Designing a minibinder against an Hpt domain

A histidine stands on one helix of the target, an Hpt domain-containing protein from Desulfovibrionaceae, beside a surface rich in glycine and aromatic residues. The binder is a 77-residue chain with three helices. All structures and outcomes described here come from a model's predictions, and none has been measured.

Target sequence: MKMDKIIEIIDGDLAPIIPRFMDNSKRELEAMLQALEAGEYETLSRLGHNTKGAGFGYGFMGMGEIGRTIEQSAKENDEQACRTAADELRHYLECVEVQYQK

Starting binder: SLSVYERVIEYLIKNFPEDLEILEDVAEEMLKIIKLLEEVAEENGDKEKLEKIVKRMKRIYRKFKEEIEEIKEELNQ

A model of the two together, with the target as the first chain:
């Protein structure tokens, strides 16, 4: 199975805060998976909202879009759409490569 | 240099001008980023460099907030 490359270009000057952001994003995904298993769609929507804001705010545009999808799907109580989008976030976090620009 | 970040902010304004929620959420995240950069600057030996980056981020934030307020005024007139 081939891993698609996901490249996010980030200013090198922001490098000191990126590892913590990535760790936080992985913890948010874990919380999303727990909320999904529990059927807690209001919690899942809030977590998607947070990922949307943090993703766009850090310049991780792919993450921001996935977070937006999770938020909307959770507002609709659409279990399958939520599961698909959460799996997409997991893939994103596993495959993303940060390239720093000087 | 924060030139990539500035392009991200310009992209968001161009592509989500009617979605104030996204713009406001990003502005709130920028404040968290500024606070975190200040904390990292106090903890590490790169204080001078990080303080310059913080000043640049604050300038981008203020300009972004001004643009958001202009959009709000256009929607509320």

The binder's first helix lies along target Asp11, Gly59 and Met61, while its second runs from target His49 past Phe56, Gly57 and Tyr58 to Ile17. Every mutation is made in the binder, and each mutant is compared with the reference, the best design up to that point.

What happens on changing glutamate 29 to aspartate, in the second helix? Predicted affinity decreases sharply. Glutamate lies across target Ala54, Gly57 and Tyr58. Aspartate, one carbon shorter, settles against Gly53 and Ala54 and hydrogen bonds to the Ala54 backbone. Losing Gly57 and Tyr58 probably costs more than is gained from that bond or from new salt bridges between binder Glu39 and Glu43 and target Arg20.

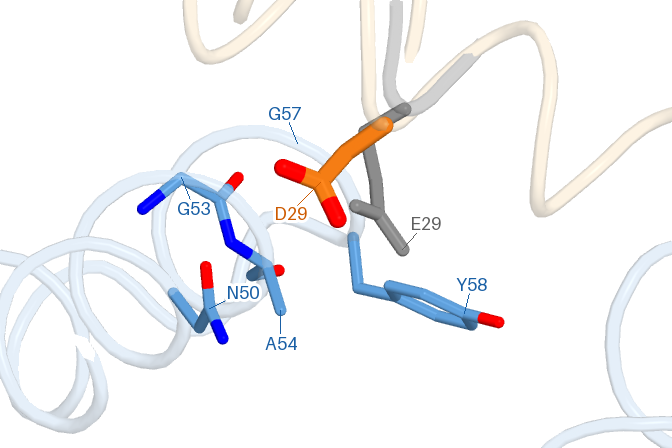
Glutamate 29 to aspartate near target Gly53, Ala54, Gly57 and Tyr58, with the old side chain gray, the new one orange and target residues blue. In every panel, a dashed line is a polar contact in that particular model; the description keeps to bonds found in a majority of the models.

What about the same shortening further along that helix, glutamate 39 to aspartate? The mutant is predicted to bind about as well as the reference. Glutamate only grazes target Arg20, and aspartate has no lasting contact, so there seems to be little to lose.

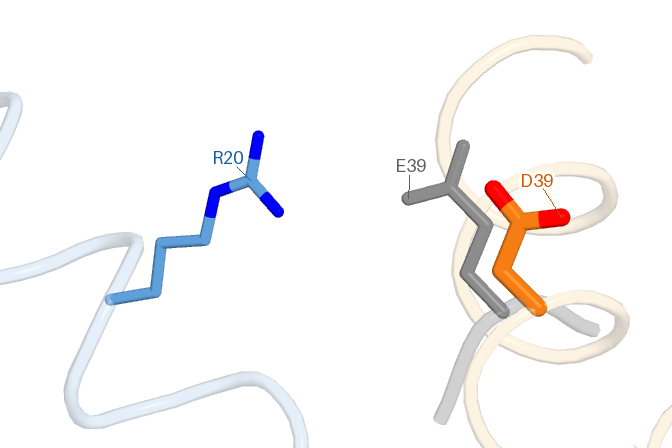
Glutamate 39 to aspartate near target Arg20.

How does valine 4 to leucine fare, at the start of the first helix? Predicted affinity is essentially unchanged. Valine rests on target Ile9, Asp11 and Gln101, with a backbone hydrogen bond to Asp11. Leucine keeps these and reaches Ile10, but contacts at the binder's tip reshuffle, including the loss of a hydrogen bond from binder Ser3 to target Gln101.

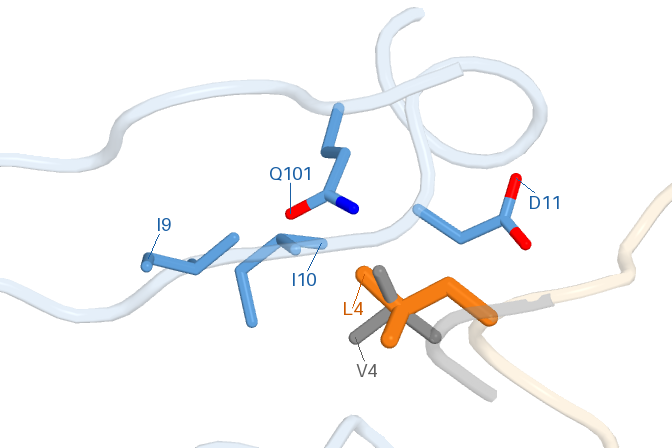
Valine 4 to leucine beside target Ile9, Ile10, Asp11 and Gln101.

What follows from changing isoleucine 33 to alanine? Binding is predicted to stay about the same. Both residues touch target Tyr58 from the second helix, which suggests that a methyl group is enough here.

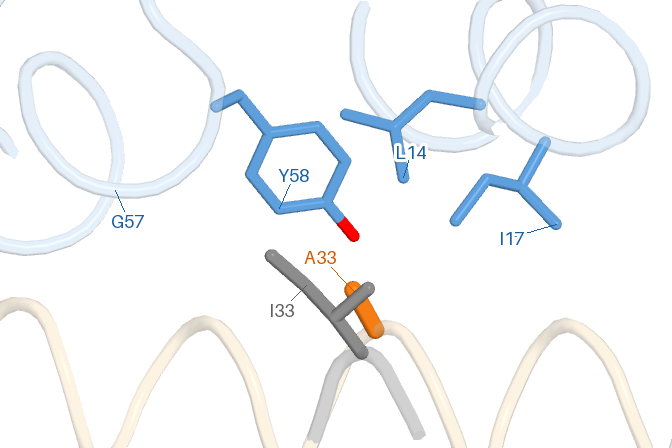
Isoleucine 33 to alanine near target Leu14, Ile17, Gly57 and Tyr58.

What does a charge reversal, glutamate 39 to arginine, do? It leaves predicted affinity roughly where it was. The marginal contact with target Arg20 disappears, and the arginine finds no stable partner. With aspartate also tolerated, charge at this position appears to matter little.

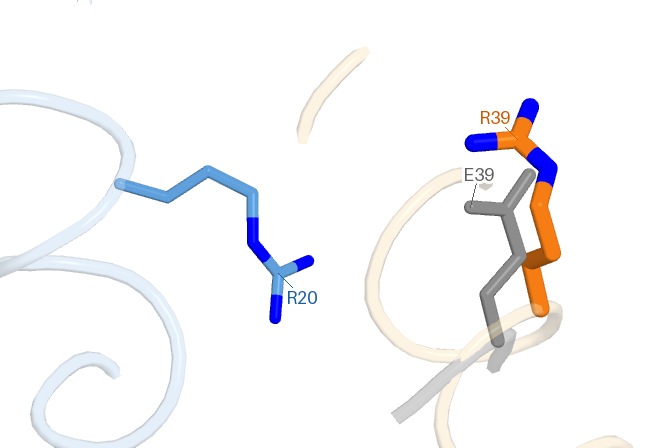
Glutamate 39 to arginine near target Arg20.

How does the binder respond to isoleucine 33 to proline? It is predicted to bind far more weakly. Proline still touches target Tyr58, but binder Glu21 loses its salt bridge to target Lys52, and binder Val26 leaves target Gly57. Since alanine is tolerated, the likely cause is the backbone: proline lacks the amide hydrogen a helix needs and can bend it.

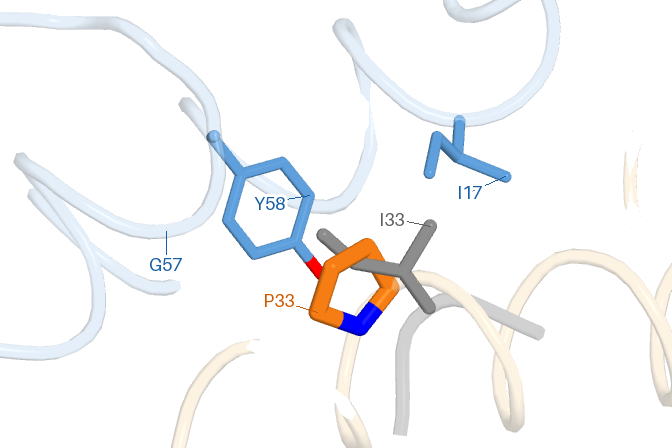
Isoleucine 33 to proline near target Ile17, Gly57 and Tyr58.

What is the effect of valine 4 to tyrosine? This mutant is predicted to bind more tightly and becomes the reference. Tyrosine keeps valine's contacts and adds target Ile10, while binder Val8 gains target Met61 and binder Phe16 gains target Phe56. Leucine also reaches Ile10, so that contact alone is no explanation. A broad aromatic ring may simply cover these strand residues better.

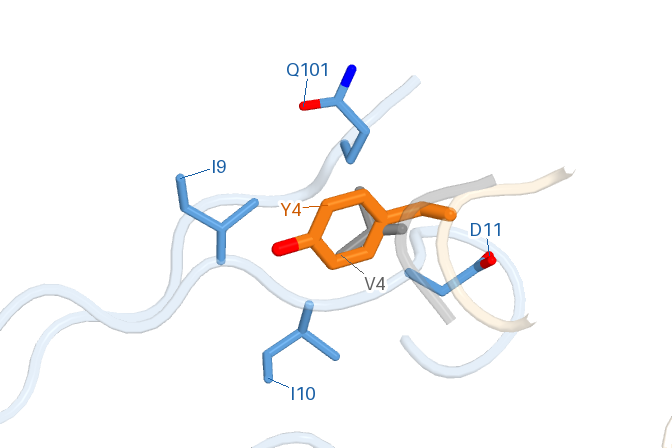
Valine 4 to tyrosine beside target Ile9, Ile10, Asp11 and Gln101.

With Tyr4 in place, what comes of glutamate 29 to leucine? The mutation is predicted to diminish binding. Leucine keeps target Ala54, Gly57 and Tyr58 but misses Gly53, which glutamate touches in this reference, and binder Ile22 loses target Arg68. A purely hydrocarbon side chain may be a poor match for the polar backbone exposed around the glycines.

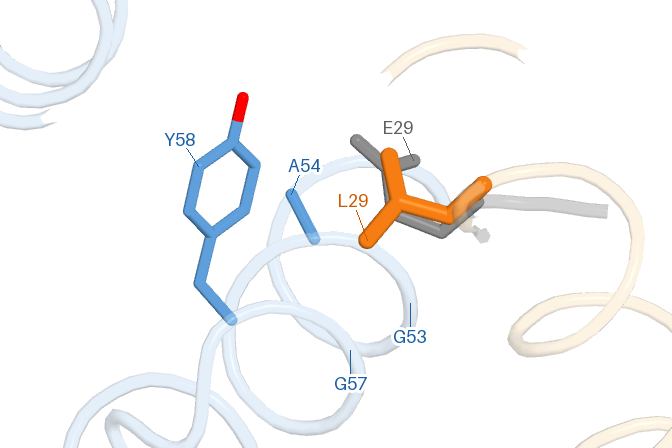
Glutamate 29 to leucine near target Gly53, Ala54, Gly57 and Tyr58.

What happens when asparagine 15 to lysine, aspartate 19 to glutamate and leucine 50 to tyrosine are combined? Predicted affinity increases, and all three mutations carry forward into a new reference. At the end of the first helix, lysine forms a salt bridge to target Glu65, where asparagine had no steady partner. In the following loop, glutamate keeps aspartate's salt bridge to target Arg68. On the third helix, tyrosine takes over leucine's contact with target Pro16, which binder Val40 now touches too. The new charge pair and a ring against proline are both plausible contributors, but the credit cannot be divided.

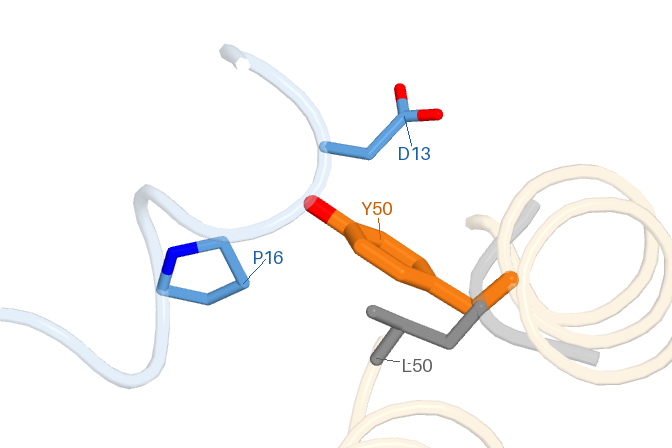
Leucine 50 to tyrosine near target Asp13 and Pro16.

How do alanine 27 to leucine, glutamate 29 to threonine and arginine 62 to glutamate act together? The mutant is predicted to bind worse. Positions 27 and 62 have no steady target contact before or after. Threonine gives up target Ala54, keeps Gly57 and Tyr58, and hydrogen bonds to the Gly53 backbone. Further away, binder Tyr4 shifts toward target Gly59, losing Ile10, Gln101 and its backbone bond to Asp11. This mutant alone cannot show which mutation is responsible.

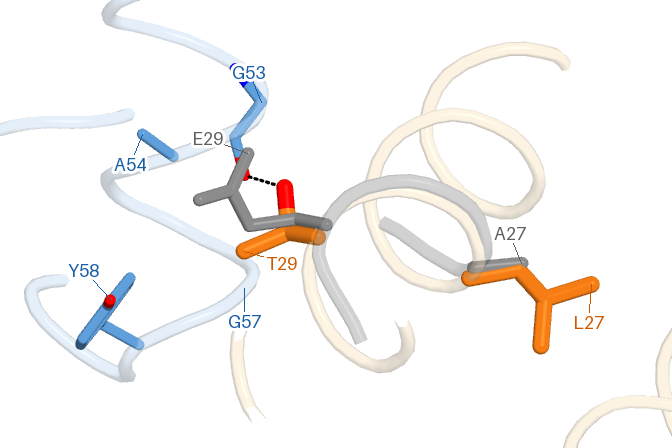
Glutamate 29 to threonine and alanine 27 to leucine, with target Gly53, Ala54, Gly57 and Tyr58.

And the combination of glutamate 28 to aspartate, glutamate 29 to threonine and glutamine 77 to leucine? No clear change in binding is predicted. Threonine again bonds to the backbone of target Gly53 while touching Gly57 and Tyr58. Position 28 and the chain's last residue, 77, stay clear of the target in either form.

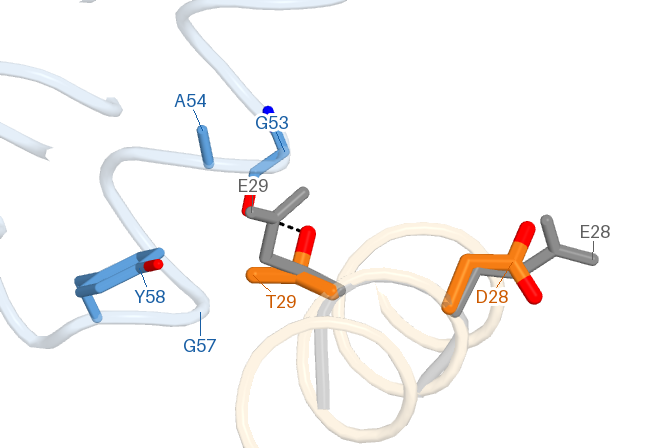
Glutamate 29 to threonine and glutamate 28 to aspartate, with target Gly53, Ala54, Gly57 and Tyr58.

What does serine 3 to arginine do, just ahead of the first helix? Predicted affinity holds about level. Serine only brushes target Asp11, and arginine makes a backbone hydrogen bond to it but no salt bridge. Binder Leu2 gains target Asp13 and Leu14, while binder Arg56 loses its salt bridge to Asp13, so gains and losses may cancel.

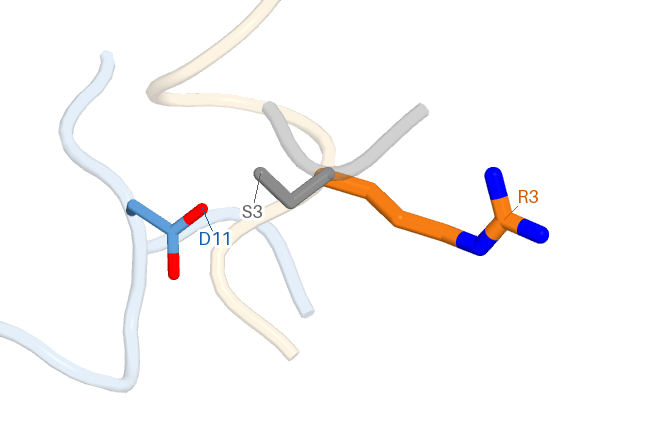
Serine 3 to arginine near target Asp11.

How does glutamate 29 to threonine behave on its own? It is predicted to bind much as the reference does. Threonine trades target Ala54 for the bond to Gly53. Like glutamate, it combines a polar group with contact to Gly57 and Tyr58, whereas leucine lacks the first and aspartate the second. The earlier loss with Leu27 and Glu62 therefore probably involves one or both of those mutations.

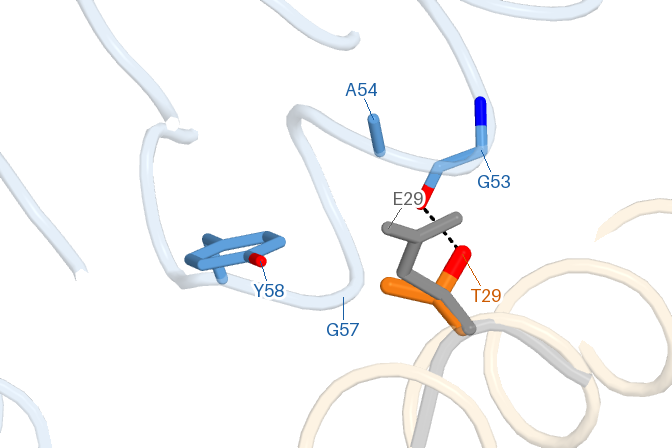
Glutamate 29 to threonine near target Gly53, Ala54, Gly57 and Tyr58.

What results from glutamate 19 to arginine? Predicted affinity decreases. The loop's salt bridge to target Arg68 is gone, and arginine, which shares that residue's charge, makes no steady contact. Binder Tyr4 also loses target Ile10, Gln101 and its backbone bond to Asp11. New contacts from binder Tyr11 and Phe16 to target Glu65 apparently do not compensate.

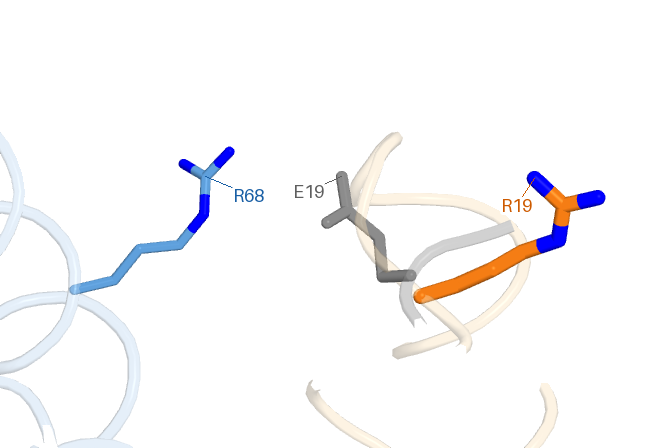
Glutamate 19 to arginine near target Arg68.

What about aspartate 46 to glutamate, in the loop before the third helix? The mutation is predicted to leave binding about the same. Neither residue engages the target. A salt bridge appears between binder Glu39 and target Arg20, again without evident benefit.

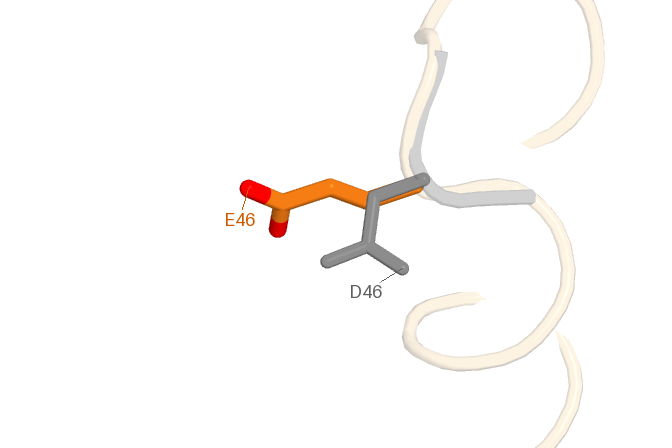
Aspartate 46 to glutamate, with no target residue close enough to draw.

How does lysine 47 to arginine compare? Its predicted affinity is similar to that of the reference. This third-helix position keeps its positive charge and has no target partner with either side chain.

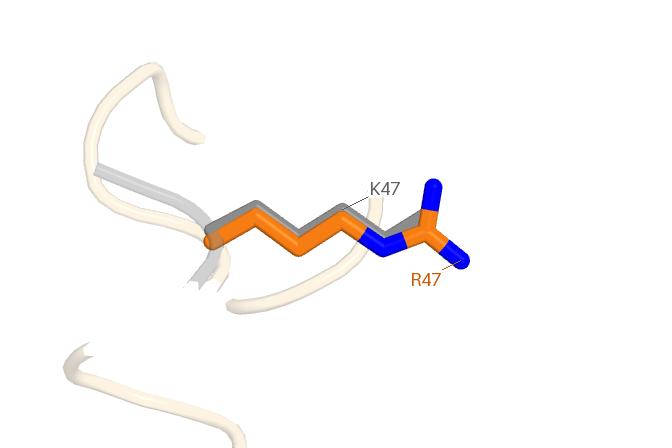
Lysine 47 to arginine, with no target residue close enough to draw.

What comes of isoleucine 9 to leucine, in the first helix? The predicted effect on binding is negligible. One hydrophobic isomer replaces another at a position off the interface, and a new contact between binder Phe16 and target Arg68 makes no apparent difference.

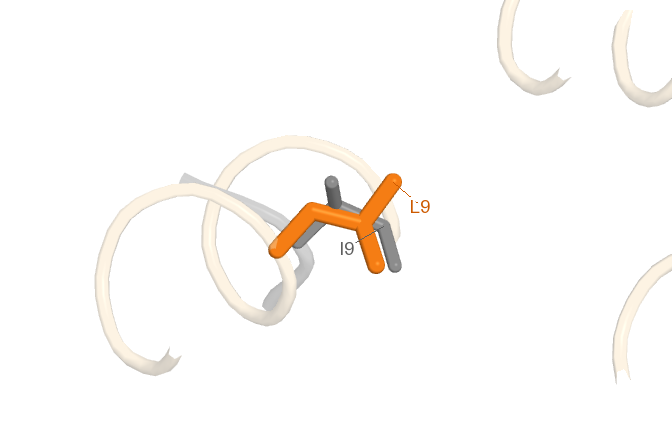
Isoleucine 9 to leucine, with no target residue close enough to draw.

What happens with tyrosine 4 to aspartate, glutamate 19 to aspartate and leucine 37 to phenylalanine together? The mutant is predicted to bind more weakly. Asp4 hydrogen bonds to target Gln101, but loses Ile9, Ile10 and the backbone bond to Asp11, and places its negative charge near Asp11's own. Asp19 misses target Arg68 here, although it reaches it in an earlier reference. On the second helix, Phe37 adds target Leu14 and Pro16 to leucine's contact with Ile17, while binder Val40 loses Pro16. The changes at 4 and 19 look unfavorable, but no mutation is tested alone.

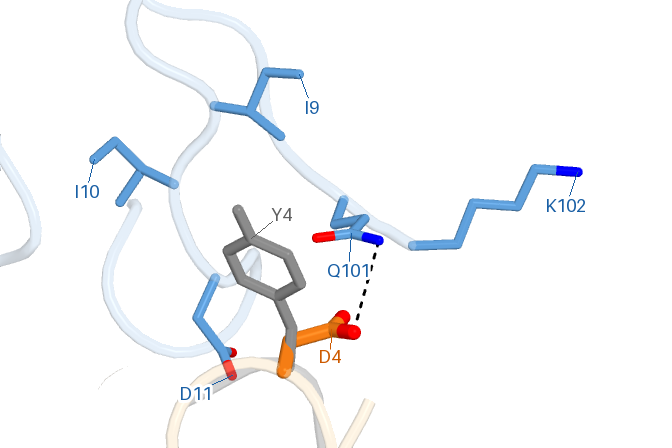
Tyrosine 4 to aspartate near target Ile9, Ile10, Asp11, Gln101 and Lys102.

The best design overall carries valine 4 to tyrosine, asparagine 15 to lysine, aspartate 19 to glutamate and leucine 50 to tyrosine. It is predicted to bind better than the starting binder, and its interface is modelled with confidence.

Final binder: SLSYYERVIEYLIKKFPEELEILEDVAEEMLKIIKLLEEVAEENGDKEKYEKIVKRMKRIYRKFKEEIEEIKEELNQ

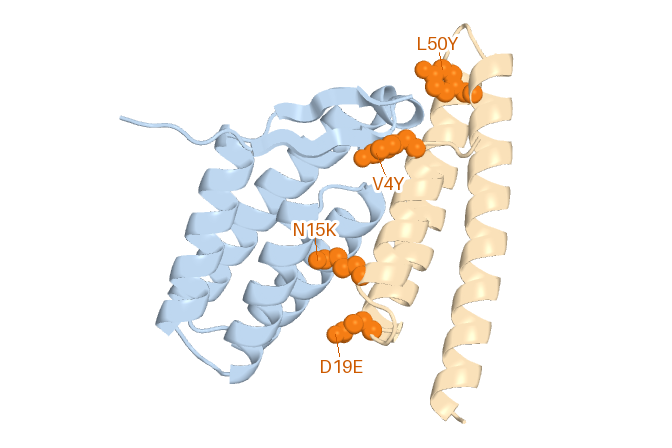
The final complex, with the target pale blue, the binder pale orange and the side chains that differ from the start as orange spheres.

For this target, the predictions favor tyrosine at binder position 4, covering target Ile9, Ile10 and Gln101 while its backbone bonds to Asp11. They favor an acid at 19 facing target Arg68, and glutamate or threonine at 29, each apparently supplying polarity while staying against target Gly57 and Tyr58. Lys15 opposite target Glu65 and Tyr50 on target Pro16 are supported only as a group with Glu19.

The rest of the modelled interface is largely untested by mutation. Binder Tyr5 bonds to target Asp11 and Gly57; binder Tyr11, Leu12, Phe16, Ile22 and Val26 cover the hydrophobic patch at target Phe56 and Met61; binder Glu21 and Asp25 bond to target His49; and binder Leu36 and Leu37 meet target Ile17.

Binder positions 3, 9, 39, 46 and 47 tolerate the substitutions tried, and 33 accepts alanine. The predictions argue against proline at 33, aspartate or leucine at 29, arginine at 19 and, less certainly, an acid at 4 beside target Asp11.